Scientist: A histidine sits amid the helical surface where this nanobody meets its target, a colicin D immunity protein domain-containing protein from Thermaceae.

The target sequence is: MFHPTRLTPYLELLEEFIADRLPADVFQAHLRTLWASDTTRYPLEVRRRLEHLVAYPDPAEGSSAVELKLEADRVRLELQDLFPG

The starting nanobody is: EVQLQASGGGFVQPGGSLRLSCAASGAIFKILFMGWFRQAPGKEREFVSAIIDGGGLIHYYADSVKGRFTISRDNSKNTVYLQMNSLRAEDTATYYCAWQIQDSSGNLYTYWGQGTQVTVSS

This is the structural model for those sequences.
Amino acid sequence: MFHPTRLTPYLELLEEFIADRLPADVFQAHLRTLWASDTTRYPLEVRRRLEHLVAYPDPAEGSSAVELKLEADRVRLELQDLFPG
Amino acid sequence: EVQLQASGGGFVQPGGSLRLSCAASGAIFKILFMGWFRQAPGKEREFVSAIIDGGGLIHYYADSVKGRFTISRDNSKNTVYLQMNSLRAEDTATYYCAWQIQDSSGNLYTYWGQGTQVTVSS
Repeated sequence: MFHPTRLTPYLELLEEFIADRLPADVFQAHLRTLWASDTTRYPLEVRRRLEHLVAYPDPAEGSSAVELKLEADRVRLELQDLFPG
Repeated sequence: EVQLQASGGGFVQPGGSLRLSCAASGAIFKILFMGWFRQAPGKEREFVSAIIDGGGLIHYYADSVKGRFTISRDNSKNTVYLQMNSLRAEDTATYYCAWQIQDSSGNLYTYWGQGTQVTVSS
């Protein structure tokens, strides 16, 4: 059963990446590992957003990492808007 | 309850080596992430190295430590190591290990060790 606290590991990981405390490859590997291990049934609007990031192309150095960071920040804000708390 | 114990820090001259250990105790079901972070006075904590289980164990390193540091684990123990070679003054920091663990119910927990000091000075 979905409880908004199931998003906490994802929100923490997003914040680490946005704050430049994690390299992009570490962020993506960690995110994909979390998602692969997660058995939670999420609402569709949550699942679509997380799957978008999980499936995001591996960044090359430079502009790809910037685009991924922008998408990560967008997803973080959207998830926080769905479940303020 | 899982507890992490980081050890192996010390004082060393530039060019020297140290080996850090992080041992986990308690009931562990599934480990997703085993990593090292460091924080020098007046700076934000930064990523150093990690082993991430994405269907195979992959080793990651910050650019500043690639070629000098090696992360490894002992499969028979709940222990991760950081071999630090060719140490430089800028490696001076408190080193923290962090593990992310999933319990049998699917809940995720992050555990942090207390830290071990590494000082590289002439």

What surrounds that histidine?

Colleague: Numbering each chain sequentially, without an antibody scheme, it is the target's His30, flanked by Val26, Ala29, Thr33 and Leu34. The nanobody meets this surface with its three CDR loops and its framework. All structures and binding changes here come from computation, not experiment.

Scientist: Each variant alters the incumbent, the best nanobody so far. What does L32G do in CDR1?

Colleague: It is predicted to bind far more weakly. Leu32 rests against the target's Thr33 and Ser37, and with glycine no reliable pose emerges. Losing that side chain probably removes support and loosens the loop.

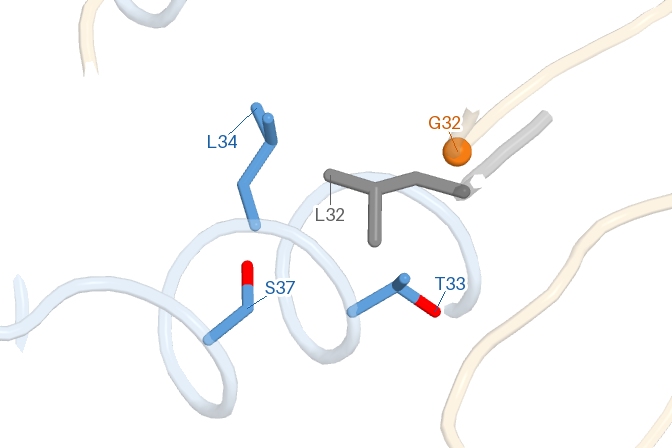
L32G beside the target's Thr33, Leu34 and Ser37, with the old side chain gray, the new one orange and target residues blue. Each close-up shows one of several predicted models, with close polar atoms joined by dashes; the discussion ignores those that don't recur across predictions.

Scientist: And L108M, in CDR3?

Colleague: That variant is predicted to bind better and becomes the incumbent. Leu108 lies against the target's Pro9 and Leu34. Methionine keeps both and adds Asp38, so its longer, flexible chain seems to cover the patch more fully.

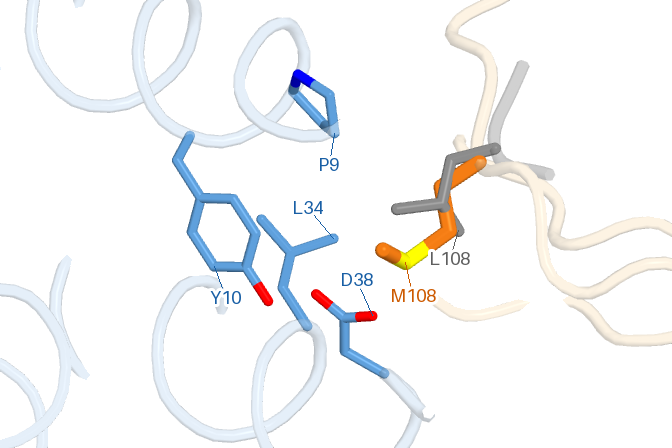
L108M with the target's Pro9, Tyr10, Leu34 and Asp38.

Scientist: What about L32V with N107Q in CDR3?

Colleague: The pair is predicted to bind much worse, with no dependable pose. In the incumbent, Leu32 contacts the target's Thr33 and Ser37, while Asn107 hydrogen-bonds to its Arg6. Valine may be too short, but this variant cannot separate the substitutions.

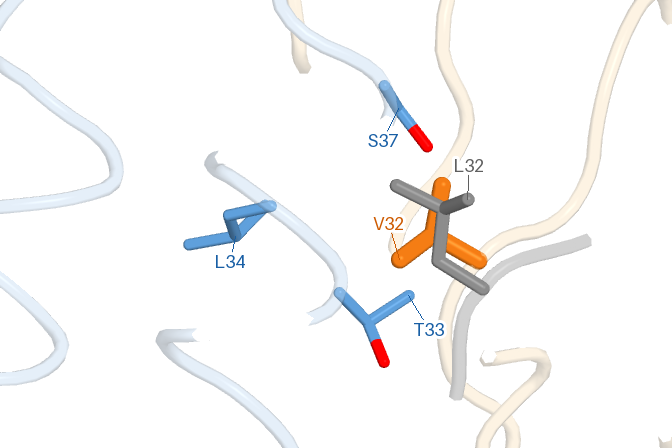
L32V near the target's Thr33, Leu34 and Ser37.

Scientist: How does Q102G fare in CDR3?

Colleague: It is predicted to bind far worse. Gln102 hydrogen-bonds to the backbone of the target's Ser37. Glycine has no side chain to do that, which may explain why the complex has no convincing arrangement.

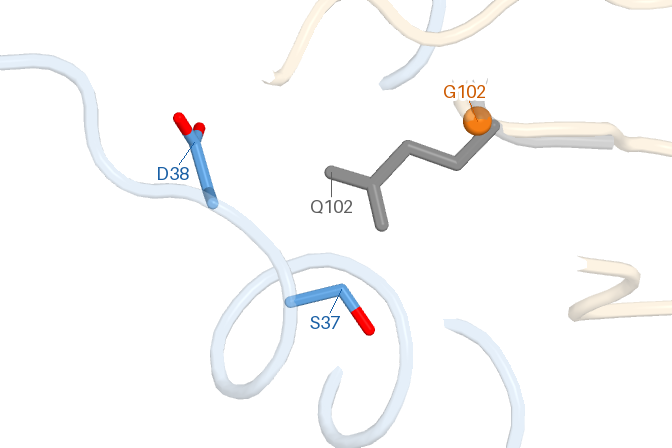
Q102G by the target's Ser37 and Asp38.

Scientist: Suppose Q102R comes with M108L.

Colleague: That combination is predicted to bind much more weakly, and its placement is uncertain. It alters both the Gln102 link to the target's Ser37 and the Met108 contact with Pro9, Leu34 and Asp38. Since Leu108 works in the starting design, I suspect arginine's bulky tip.

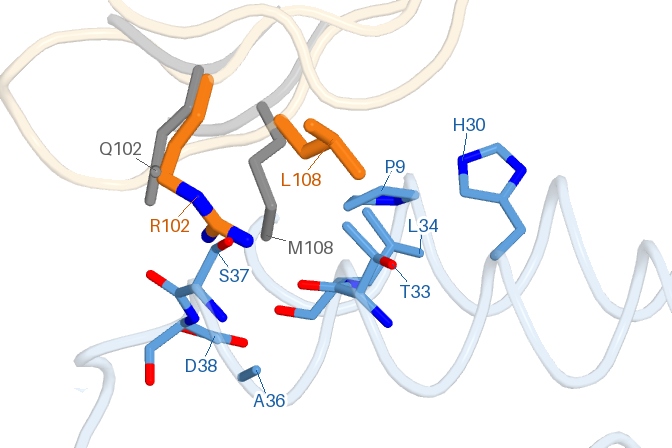
Q102R and M108L laid onto the earlier design's pose, with target residues including Pro9, Leu34, Ser37 and Asp38.

Scientist: What happens with F33Y in CDR1?

Colleague: The variant is predicted to bind far worse. Both phenylalanine and tyrosine lie against the target's His30, so the contacts don't explain it. Perhaps the added hydroxyl is awkward to bury.

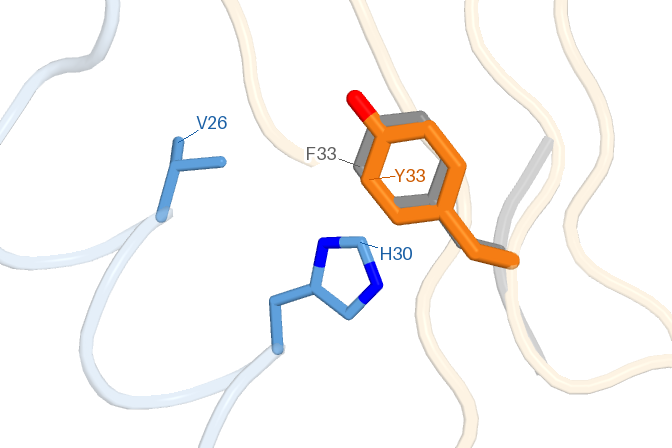
F33Y with the target's Val26 and His30.

Scientist: And I52M, in CDR2?

Colleague: This one is predicted to bind much more weakly, without a trustworthy pose. Ile52 nestles against the target's Ala29, His30 and Thr33. Methionine is also hydrophobic, but its longer, unbranched shape may fit poorly so close to the helix.

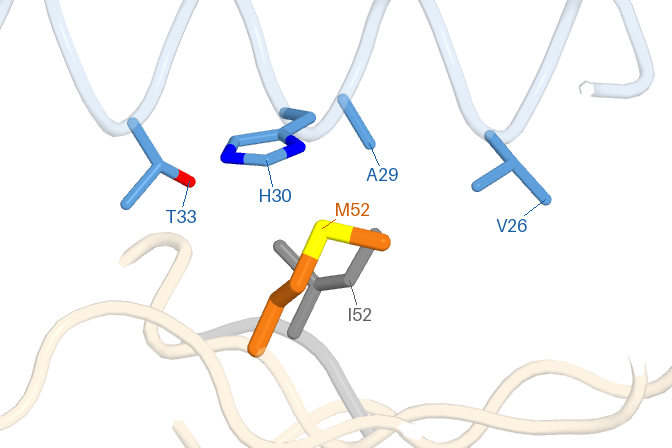
I52M facing the target's Val26, Ala29, His30 and Thr33.

Scientist: What does F33S give?

Colleague: It is predicted to bind far worse. Serine removes the ring that meets the target's His30, and no clear pose results. Taken with tyrosine, this suggests the position needs a large, wholly nonpolar side chain.

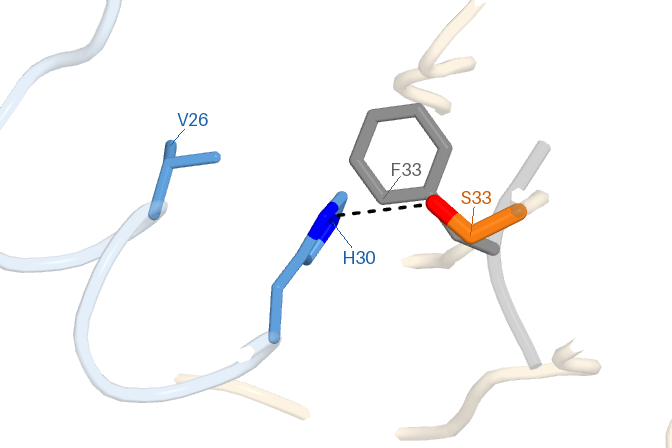
F33S near the target's Val26 and His30.

Scientist: How about T110K in CDR3?

Colleague: It is predicted to bind far more tightly and takes over as incumbent. Thr110 only grazes the target's Glu12, whereas lysine brushes both Glu12 and Glu16. No salt bridge appears, but a positive charge near two carboxylates plausibly helps through longer-range attraction.

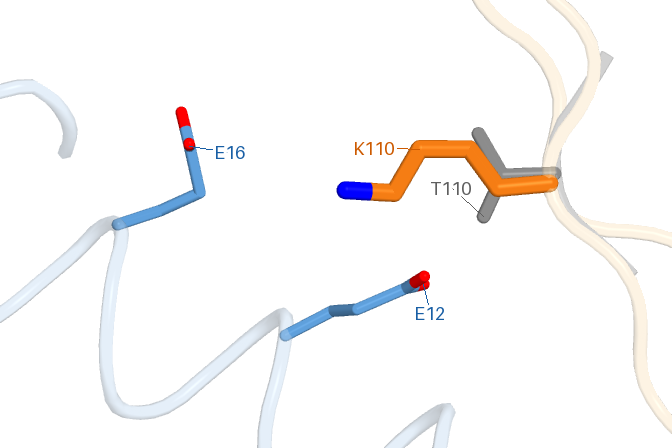
T110K with the target's Glu12 and Glu16.

Scientist: What of G54E and G56E together in CDR2?

Colleague: The pair is predicted to bind better, and both carry forward. Gly54 skims the target's Thr33, while Glu54 settles against Ala29, presumably using its nonpolar stem. Position 56 has no persistent contact either way. Replacing glycines might also steady the loop, so neither substitution gets sole credit.

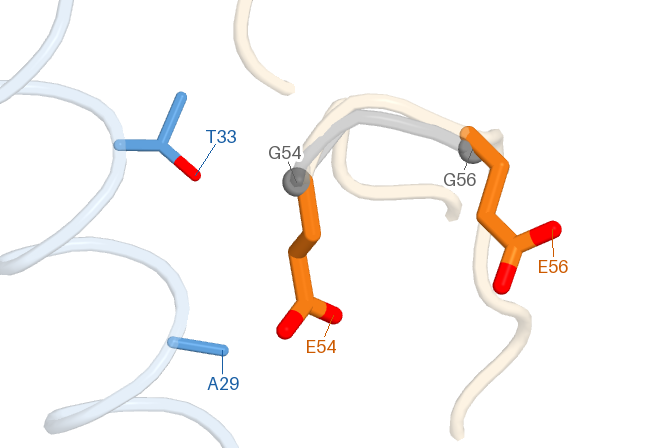
G54E and G56E with the target's Ala29 and Thr33.

Scientist: And S105T, in CDR3?

Colleague: That variant is predicted to bind about as well, so the incumbent stays. Serine and threonine both make a backbone hydrogen bond with the target's Arg6, which an extra methyl group need not disturb.

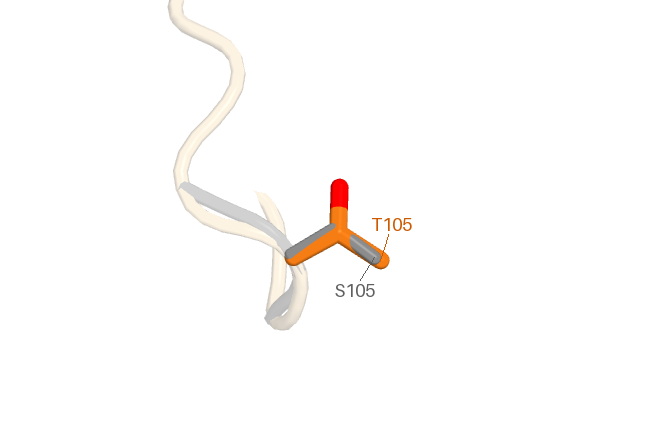
S105T, with no target residue close enough to be drawn.

Scientist: What if I52P is paired with G106L in CDR3?

Colleague: Together they are predicted to bind more weakly. Ile52 now contacts the target's Val26, Ala29 and His30; proline keeps only Ala29, adding a backbone hydrogen bond with Thr33. The nanobody's Asp53 loses its own bond to Thr33 and Glu54 leaves Ala29, although Gln100 gains contact with His30. Leu106 grazes the target's Arg6, as glycine does, and also Thr39. Proline may reshape CDR2, but its effect isn't isolated.

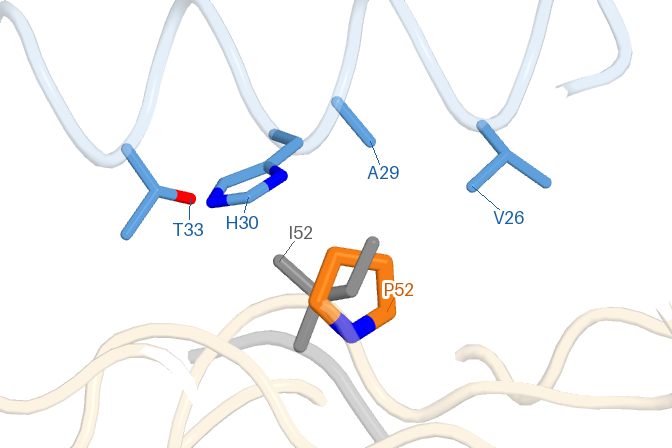
I52P against the target's Val26, Ala29, His30 and Thr33.

Scientist: How does G106K do alone?

Colleague: It is predicted to bind much like the incumbent. A glancing contact with the target's Arg6 becomes a backbone hydrogen bond, and the nanobody's Gln100 leans against His30. Neither brings a net gain, though the position evidently has room for a long side chain.

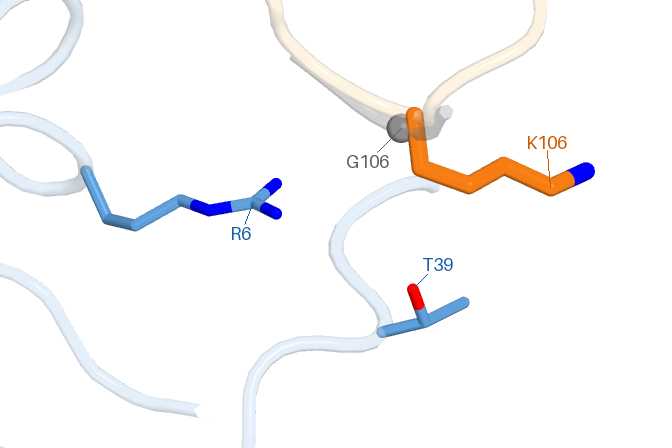
G106K near the target's Arg6 and Thr39.

Scientist: What about I52V with S105I?

Colleague: Predicted binding is essentially unchanged. Val52 keeps the target's Ala29 but gives up Val26 and His30, and Ile105 loses the backbone bond with Arg6. Those contacts look dispensable here, perhaps because valine preserves isoleucine's compact, branched shape.

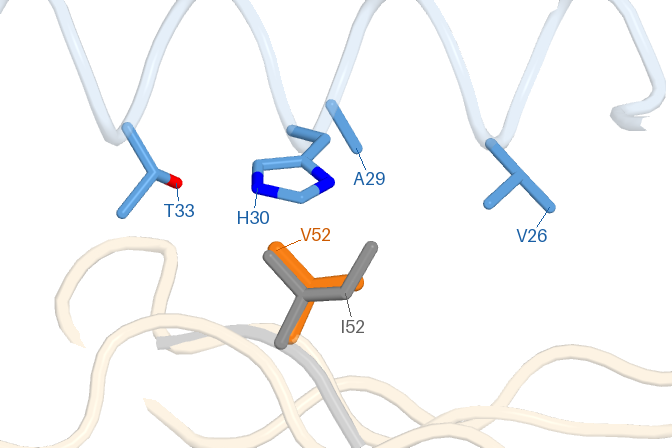
I52V with the target's Val26, Ala29, His30 and Thr33.

Scientist: And Q102K with N107Q?

Colleague: The pair is predicted to bind neither better nor worse. Lys102 keeps the hydrogen bond to the target's Ser37 backbone. Gln107 retains Arg6 and adds a bond to the target's Thr5 backbone, while Gln100 gains contact with His30. So positive charge alone probably doesn't explain the Q102R result, and valine becomes the likelier problem in the L32V pair.

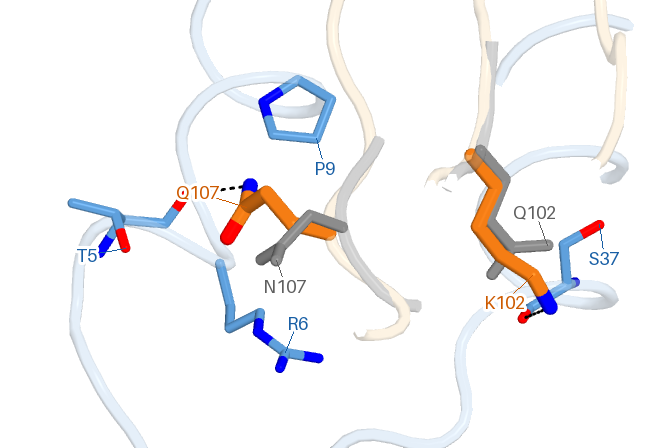
Q102K and N107Q with the target's Thr5, Arg6, Pro9 and Ser37.

Scientist: What does N107G do?

Colleague: It is predicted to bind about equally well. The hydrogen bond to the target's Arg6 fades to a light touch, suggesting that this bond contributes little.

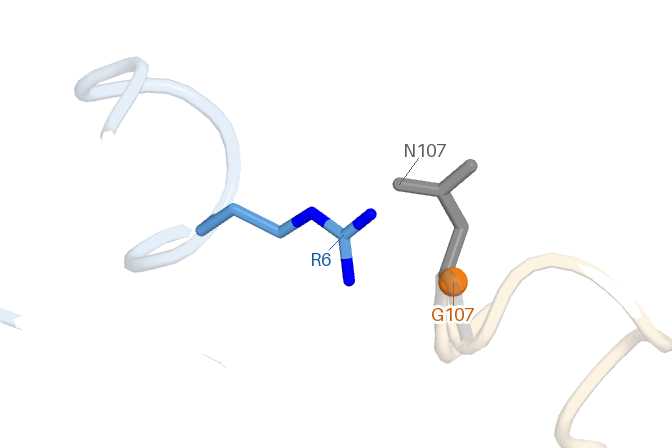
N107G beside the target's Arg6.

Scientist: How do Q100T and N107D fare in CDR3?

Colleague: Predicted binding stays level. Thr100 preserves glutamine's hydrogen bond to the target's His30 but loses its contact with Leu34. Asp107 turns the bond with Arg6 into a salt bridge. The effects could cancel, or both could be small.

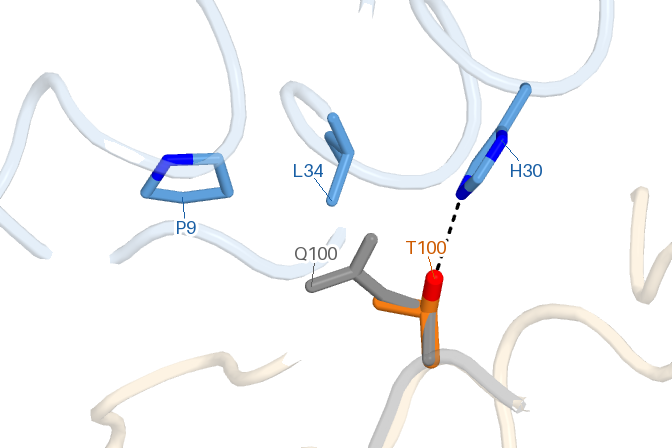
Q100T with the target's Pro9, His30 and Leu34.

Scientist: And L32N?

Colleague: It is predicted to bind worse. Asparagine still meets the target's Thr33 but swaps leucine's nonpolar contact with Ser37 for a hydrogen bond. The nanobody's Lys30 and Met108 also reach Ser37, while Gln100 rests against His30 and loses its hydrogen bond there. The new contacts apparently cannot make up for those losses.

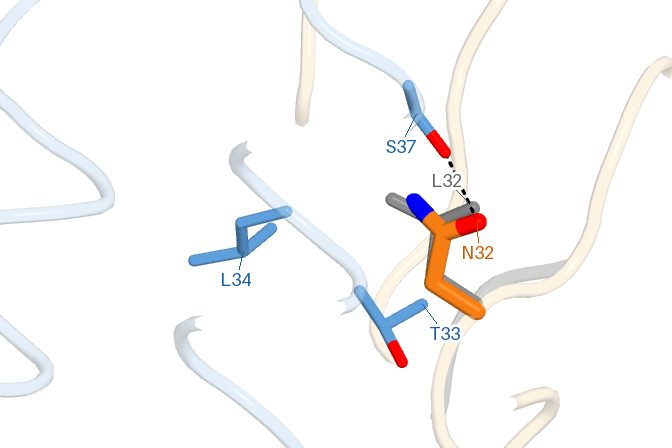
L32N near the target's Thr33, Leu34 and Ser37.

Scientist: Which design comes out best overall?

Colleague: The incumbent carrying G54E, G56E, L108M and T110K. It is predicted to bind far more tightly than the start, with a confidently modelled interface.

Its sequence is: EVQLQASGGGFVQPGGSLRLSCAASGAIFKILFMGWFRQAPGKEREFVSAIIDEGELIHYYADSVKGRFTISRDNSKNTVYLQMNSLRAEDTATYYCAWQIQDSSGNMYKYWGQGTQVTVSS

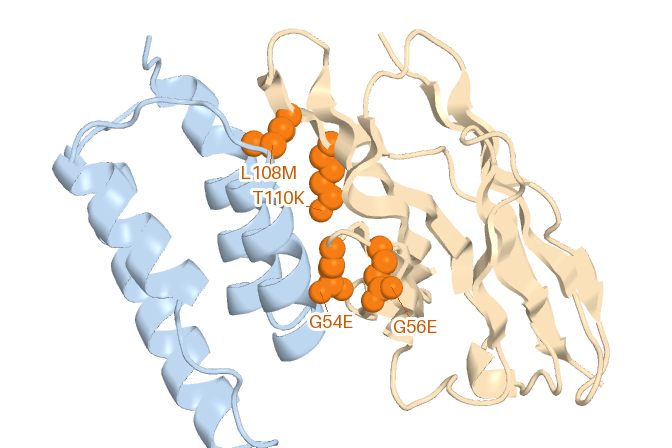
The whole final complex, with the target pale blue, the nanobody pale orange and side chains differing from the start as orange spheres.

Scientist: So what does this target want from a binder?

Colleague: The predictions favor closely fitted nonpolar side chains: Leu32 against the target's Thr33 and Ser37, Phe33 against His30, isoleucine or perhaps valine at 52 against Ala29, and Met108 across Pro9, Tyr10, Leu34 and Asp38. Framework residues Phe37, Phe47 and Tyr60, never varied here, meet the target between Leu22 and Ala29, and Arg45 forms a salt bridge with its Glu16.

They also favor Lys110 near the target's Glu12 and Glu16, the glutamate pair at 54 and 56, and hydrogen-bonding side chains at 100 and 102 for the target's His30 and Ser37 backbone. Nanobody positions 105 to 107 are tolerant, and extra bonds toward the target's Arg6 bring no predicted gain. The predictions argue against small or polar residues at 32, tyrosine or serine at 33, methionine and possibly proline at 52, and glycine or probably arginine at 102.